Biochemist: The target is a septal ring lytic transglycosylase RlpA family protein from Akkermansia, perhaps one domain of it. Here are the two starting sequences.
Target: MSVADALKYSETGYASWYGGKGRSMKTSSGEYINPQSSMTAAHTTLPMPCKVKVTCLATGKSAIVRINNRGPFHSNRLIDLTAAAASHIGLRSRGVSKVRLEVISVGDGPYEVFAR
Starting binder: MFGFKMSKELKEVEKELEKVGDKLFPNKLTSLIPADEGVEFKAFQVTKKEYEKFLKEYKKLVKKFPKLKGSKTFVRGQLVVNFKDKR

Folding the sequences together gives this model.
Amino acid sequence: MSVADALKYSETGYASWYGGKGRSMKTSSGEYINPQSSMTAAHTTLPMPCKVKVTCLATGKSAIVRINNRGPFHSNRLIDLTAAAASHIGLRSRGVSKVRLEVISVGDGPYEVFAR
Amino acid sequence: MFGFKMSKELKEVEKELEKVGDKLFPNKLTSLIPADEGVEFKAFQVTKKEYEKFLKEYKKLVKKFPKLKGSKTFVRGQLVVNFKDKR
């Protein structure tokens, strides 16, 4: 997906979450995360990195997540949130639930902070 | 507010899936979540050999829980397993 197309991206669909066991993982982008604290997600096509606002339709709550992983590859799923992100928007206890995605920005986020 | 309700069989397979996950994927990222119609187990960065070991355990679970319908996918190292009640 091009940067220009990503900046216009908005979609509604089903979200699930991962990382109920608090283990560090290296994502598809090479970033290490702790799913119990990292506000990140997996998406199949959005450029990495990018920031996406995720709104849980059942709760009305939103969070900004960093796209840093690929998937979900299971049918009928739009995005896979870390456990932390799912907790923040009230989706964790609901499991699979409907969300709206809106891209906030594309490109480097706080990577430069970590490089220092 | 009403919580998500699971049948006795779903609660039991959830416990068994947790045990299988801990046994076969102790150093992998895993999750076990409610789905609208059942439970969903996921594991990440699963090798083909690990998946084959999981299939042996999966077959035992399907046999142990004949009232449940099981399904699984394995794509690009991501294992997703669902169990839900039969009708």
How does this 87-residue minibinder sit?

Structural biologist: On helix 1, E18 and D22 both form salt bridges with the target's K21. L29, in the loop that follows, lies against Y18, G19, M25 and P35. Strand 1 brings I33 to W17, strand 2 brings E40 and K42 to the charged pair R77 and D80, and strands 3 and 4 cover F73 and H74. All of this is computed: the structures are models, and every verdict on binding comes from a predicted score, not a measurement.

Biochemist: Trial 1 is Q45G. Q45 sits in the loop after strand 2, and its side chain hydrogen-bonds to the backbone of the target's K26. Were the binder to carry Q45G, how would it fare against the parent?

Structural biologist: Likely worse, by prediction, so the parent stays. The model finds no reliable placement for the variant, so I can't list new contacts. Glycine has no side chain to make that hydrogen bond, which probably matters.

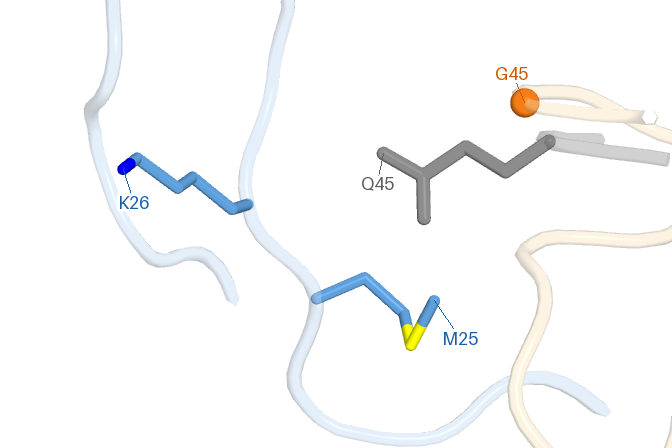
Close-up of Q45G, with the old side chain in gray, the new one in orange and the target's M25 and K26 in blue. Only one of the repeated predictions is pictured each time, with dashes for its possible hydrogen bonds; the text goes by what most predictions agree on, which may be fewer bonds.

Biochemist: Trial 2 is P26W. P26 is in the loop after helix 1, where its backbone hydrogen-bonds to the target's R23. How does the variant bind compared with the parent?

Structural biologist: It is predicted to bind more weakly, and the parent stands. Again the pose is too uncertain to read contacts from. Tryptophan is far bulkier than proline, so crowding in this loop is a plausible cause, though not one the contacts can confirm.

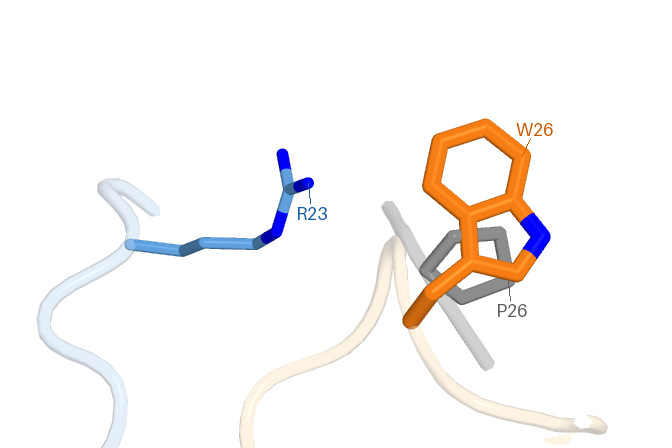
Close-up of P26W beside the target's R23.

Biochemist: Trial 3 is E40R. E40, on strand 2, makes a salt bridge with the target's R77. How would the swap change the interaction?

Structural biologist: It is predicted to weaken it, and by a large margin. The parent is unchanged. No trustworthy pose comes out, but the charge argument is simple: arginine would put a positive charge where a negative one had been pairing with R77, so attraction likely becomes repulsion.

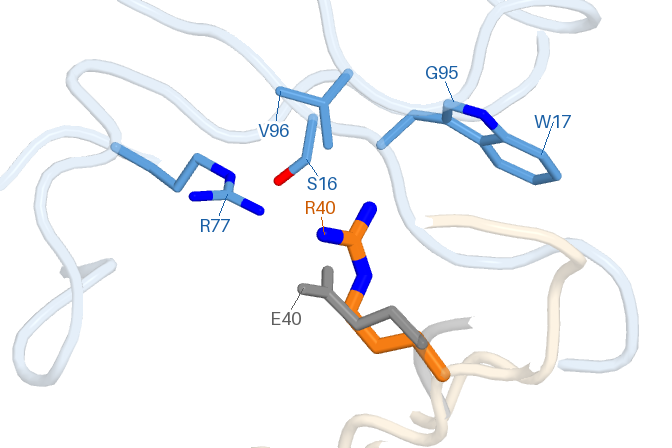
Close-up of E40R with the target's S16, W17, R77, G95 and V96.

Biochemist: Trial 4 is L29K. L29 nestles among the target's Y18, G19, M25 and P35. Can I order this one without worrying about losing binding?

Structural biologist: No, binding is predicted to drop sharply, and we keep the parent. The variant's own placement is unreliable. Most likely, a charged lysine is a poor replacement for a greasy leucine in a largely nonpolar spot.

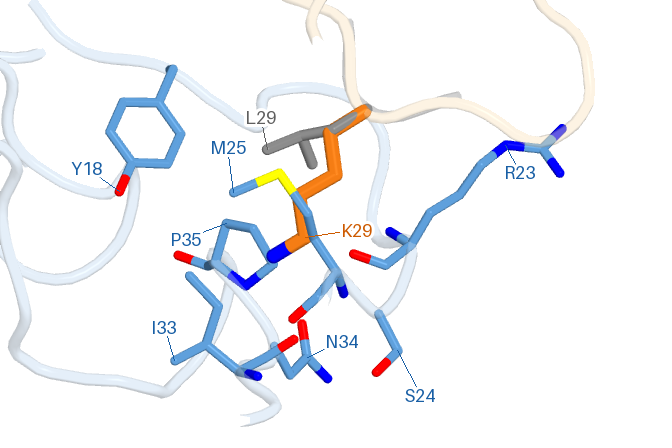
Close-up of L29K, laid onto the earlier design's pose, with the target's Y18, R23, S24, M25, I33, N34 and P35.

Biochemist: Trial 5 is Q78Y. Q78 is on strand 4, hydrogen-bonding to the backbone of the target's R70 and resting on F73. Would the variant outcompete the parent?

Structural biologist: Plausibly yes: it is predicted to bind better, and it becomes the new parent. Y78 lies against P72 and F73 and hydrogen-bonds to D80, giving up the bond to R70. Nearby, F44 now reaches A42 and D80, and Q45 bonds to the backbone of T27. An aromatic ring probably suits the P72 and F73 surface better than glutamine's polar chain does.

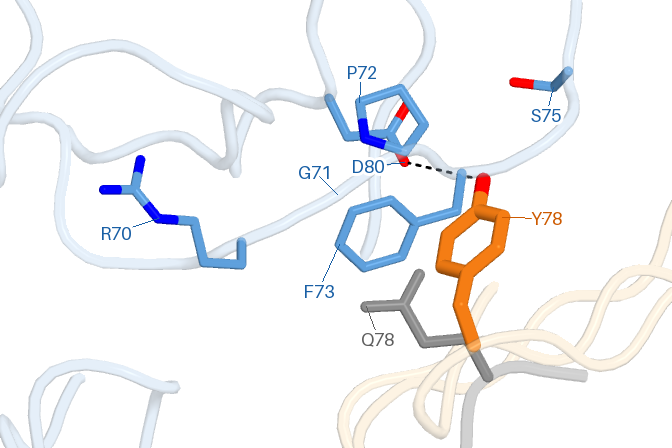
Close-up of Q78Y with the target's R70, G71, P72, F73, S75 and D80.

Biochemist: Trial 6 is a double, E40W/Q45N. E40 still pairs with the target's R77, and Q45 now holds the backbone of T27. How would the pair fare against the new parent?

Structural biologist: Likely far worse, by prediction, so Q78Y alone remains the parent. There is no dependable pose. W40 can't form the salt bridge with R77, and N45 is a shorter side chain than glutamine. Either could hurt, and this trial can't separate them.

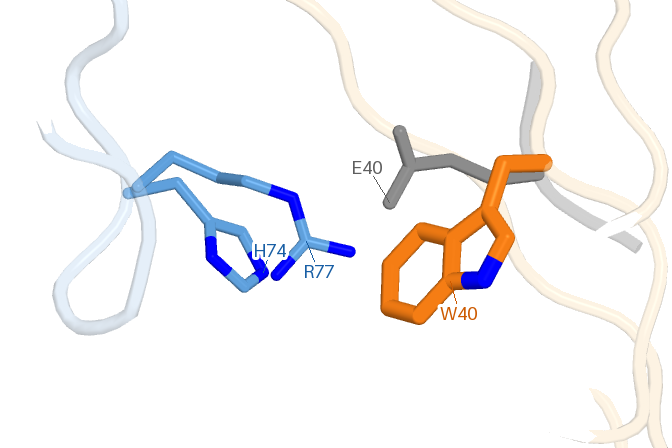
Close-up of E40W with the target's H74 and R77.

Biochemist: Trial 7 is R76K. R76 is in the loop between strands 3 and 4, against the target's F73. How does the variant bind compared with the parent?

Structural biologist: Just about as the parent does, by prediction, so it isn't carried forward. K76 still lies against F73. Lysine keeps the positive charge and a long chain, which likely explains the small effect.

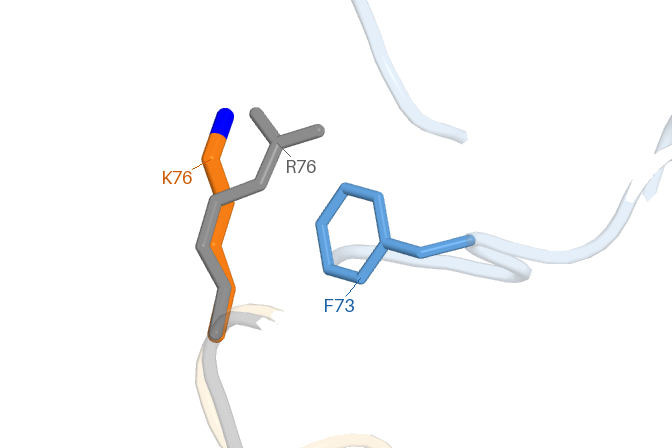
Close-up of R76K beside the target's F73.

Biochemist: Trial 8 is D22E/K42Q. D22 pairs with the target's K21 from helix 1. K42, on strand 2, hydrogen-bonds to S16 and forms a salt bridge with D80, though it also sits near the like-charged R77. How would the two swaps change the interaction?

Structural biologist: They are predicted to weaken it greatly, and the parent stays. The pose is unclear. D22E keeps its negative charge, whereas K42Q gives up the charge that pairs with D80. That makes K42Q the natural suspect, but the two weren't tested apart.

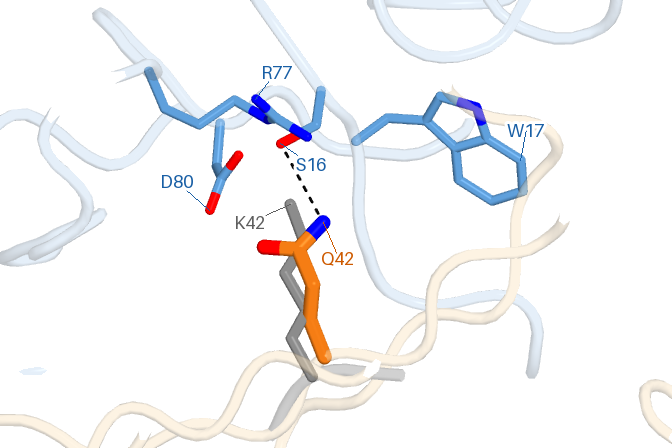
Close-up of K42Q with the target's S16, W17, R77 and D80.

Biochemist: Trial 9 is F44V. F44, at the end of strand 2, rests on the target's Y18, A42 and D80. Can I order it without losing binding?

Structural biologist: Yes, binding is predicted to improve, and F44V joins Q78Y in the parent. V44 itself keeps only Y18, and Q45 loses its bond to T27. Meanwhile Y78 gains contact with G71 and D80. Perhaps the smaller valine leaves room for that tyrosine, but the contact list alone doesn't settle it.

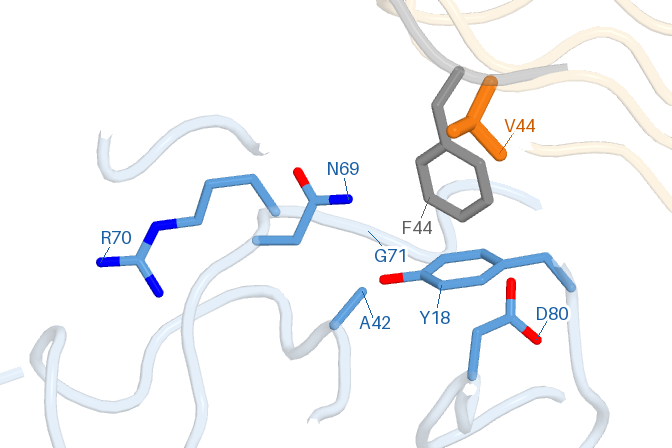
Close-up of F44V with the target's Y18, A42, N69, R70, G71 and D80.

Biochemist: Trial 10 is V20I. V20 is on helix 1 and has no steady contact with the target. Would the variant outcompete the parent?

Structural biologist: Plausibly not; the two are predicted to be evenly matched, so the parent is kept. I20 makes no steady contact either. D36 picks up a salt bridge with R77 in the model, without a visible gain. A slightly larger greasy residue away from the interface would be expected to change little.

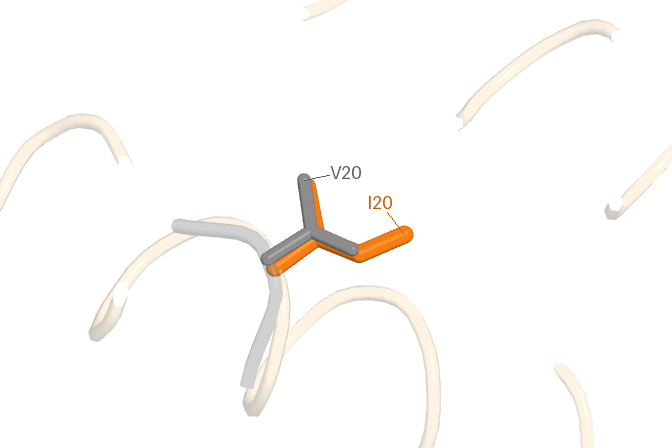
Close-up of V20I, where no target residue is close enough to be drawn.

Biochemist: Trial 11 is A35G. A35, at the end of strand 1, only grazes the target's R77 and V96. Were the binder to carry A35G, how would it fare?

Structural biologist: Likely worse than the parent, which stays in place. G35 has no steady contact in the predicted complex. So little contact is lost that it hardly explains the result; glycine's extra backbone flexibility may contribute.

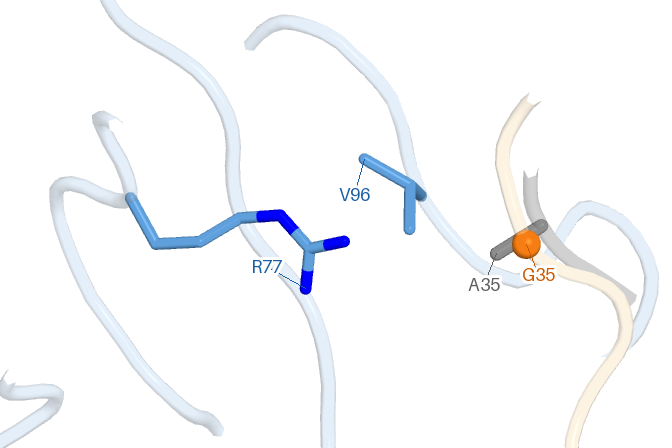
Close-up of A35G with the target's R77 and V96.

Biochemist: Trial 12 is M1F/Y78H. M1 touches nothing steadily. Y78 is busy, lying against the target's G71, P72, F73, H74 and D80 and hydrogen-bonding to D80. How does the variant bind compared with the parent?

Structural biologist: Much more weakly, by prediction, and the parent holds. No confident placement emerges. Histidine has a smaller ring than tyrosine and may cover that surface less well. Given M1's lack of contacts, Y78H looks the likelier cause, but the swaps came together.

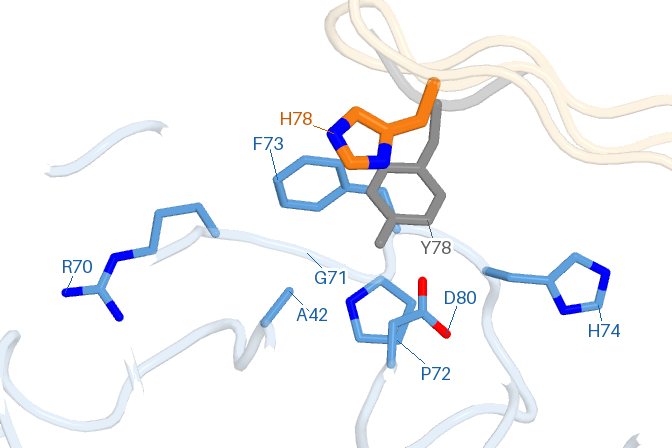
Close-up of Y78H with the target's A42, R70, G71, P72, F73, H74 and D80.

Biochemist: Trial 13 is R76L, at the position where lysine was tried. R76 rests on the target's F73. How would leucine change the interaction?

Structural biologist: It is predicted to weaken it by a wide margin, so R76 stays in the parent. The variant's pose is unsettled. Since lysine came out level, the lost positive charge is the likeliest reason.

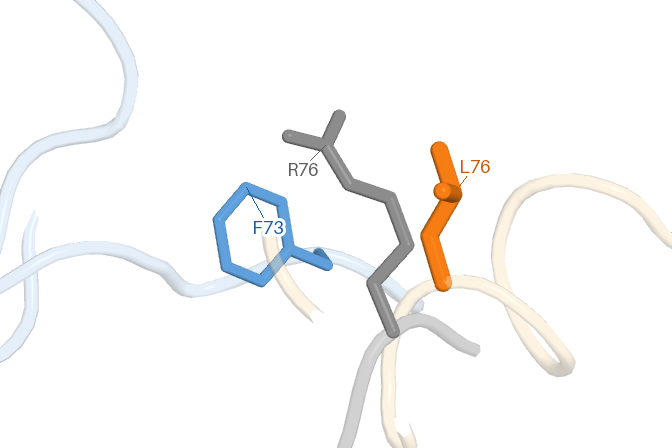
Close-up of R76L beside the target's F73.

Biochemist: Trial 14 is I33Q. I33, on strand 1, lies against the target's W17 and G95. Can I order this without worrying?

Structural biologist: No, binding is predicted to drop, and the parent remains. Yet Q33 still touches W17 and G95 and adds hydrogen bonds to W17, and D36 gains a salt bridge with R77. More contacts don't mean a better prediction here. Burying a polar side chain against tryptophan may cost more than those bonds return.

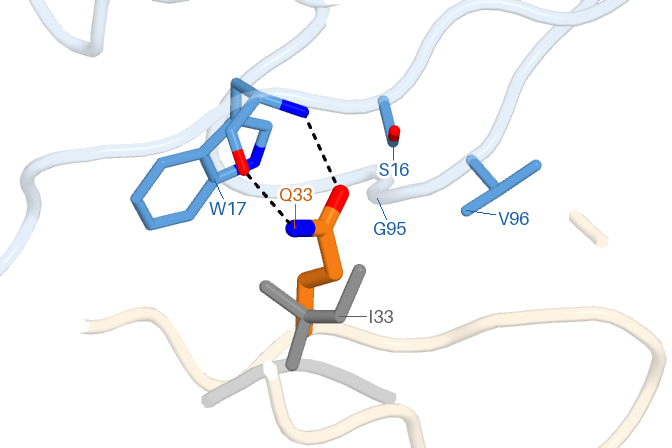
Close-up of I33Q with the target's S16, W17, G95 and V96.

Biochemist: Trial 15 is P34R/V75K. P34, on strand 1, brushes the target's S93, R94 and G95. V75, on strand 3, rests on F73. Would the double variant outcompete the parent?

Structural biologist: Plausibly yes: it is predicted to bind better, and both swaps enter the parent. R34 only brushes R94, while K75 still lies on F73. The contacts don't explain the gain, and neither swap can claim it alone.

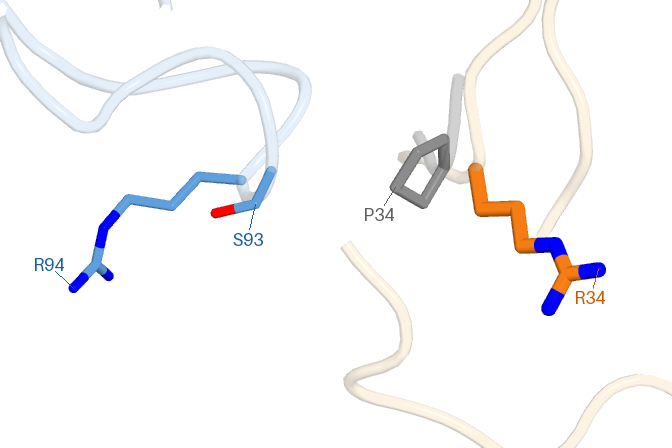
Close-up of P34R with the target's S93 and R94.

Biochemist: Trial 16 is I33E. I33 still packs against the target's W17 and G95. Were the binder to carry glutamate there, how would it fare?

Structural biologist: Likely far worse than the parent, which is retained. E33 hydrogen-bonds to W17 and stays against it but loses G95. As with glutamine, the new bond doesn't rescue the prediction. A charged group is probably an even poorer match for this greasy spot.

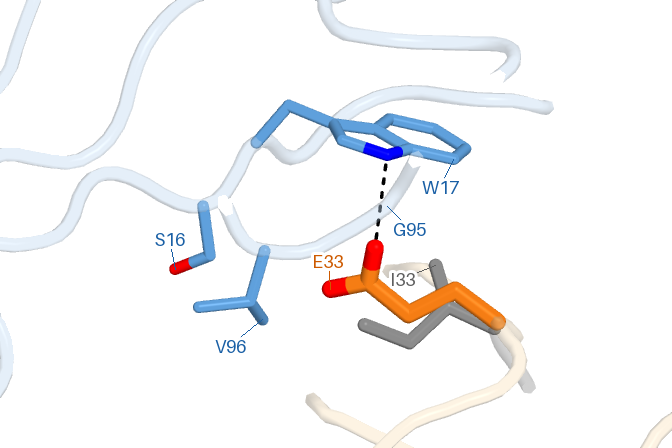
Close-up of I33E with the target's S16, W17, G95 and V96.

Biochemist: Trial 17 returns to R76L, now with K75 next door. R76 is still against the target's F73. How does the variant bind compared with this parent?

Structural biologist: Much more weakly again, by prediction, and the parent stands. This time the pose is readable: L76 does touch F73, while Y78 loses H74 and Q45 loses T27. Contact with F73 is evidently not enough, which fits a need for positive charge at 76.

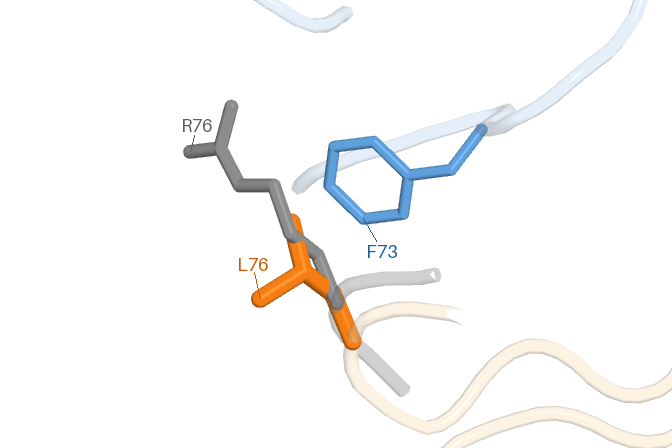
Close-up of R76L, in the later parent, beside the target's F73.

Biochemist: So which design is best overall?

Structural biologist: The parent from trial 15, carrying P34R/F44V/V75K/Q78Y. It is predicted to bind far better than the starting design.
Final binder: MFGFKMSKELKEVEKELEKVGDKLFPNKLTSLIRADEGVEFKAVQVTKKEYEKFLKEYKKLVKKFPKLKGSKTFKRGYLVVNFKDKR

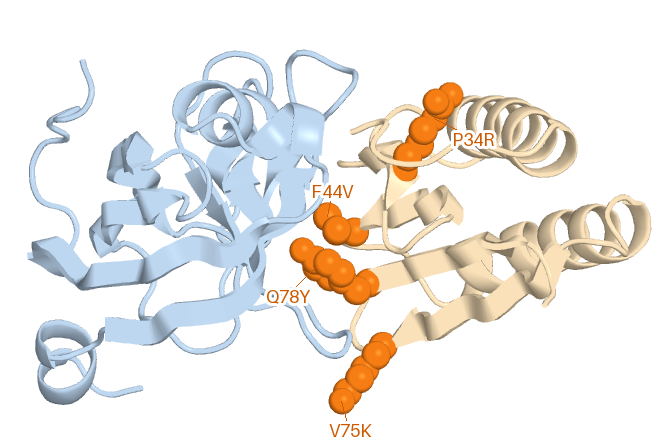
The whole final complex, with the target in pale blue, the binder in pale orange and the side chains that differ from the start as orange spheres.

Biochemist: What does this target want from a binder, then?

Structural biologist: The predictions favor three things. First, greasy side chains where the surface is greasy: leucine at 29, facing Y18, M25 and P35, and isoleucine at 33, against W17. Lysine at 29, and glutamine or glutamate at 33, all look worse. Valine at 44 is preferred to phenylalanine, so bigger isn't always better.

Second, matched charge. Keep E40 for R77; arginine there looks far worse, and so does tryptophan, though that came with Q45N. Keep K42 for D80 and D22 for K21, with the caution that those two were only changed together. Position 76 wants arginine or lysine beside F73, not leucine.

Third, an aromatic at 78. Tyrosine covers G71 through H74 and bonds to D80, and it is favored over glutamine. Histidine looks poor, but was tried only alongside M1F.

Among the loops and edges, keep Q45 rather than glycine, P26 rather than tryptophan and A35 rather than glycine. R34 and K75 are worth keeping as a pair, since their separate effects are unknown. Above all, avoid putting polar groups on the W17 patch just to gain hydrogen bonds, and avoid placing positive charge at position 40, opposite R77.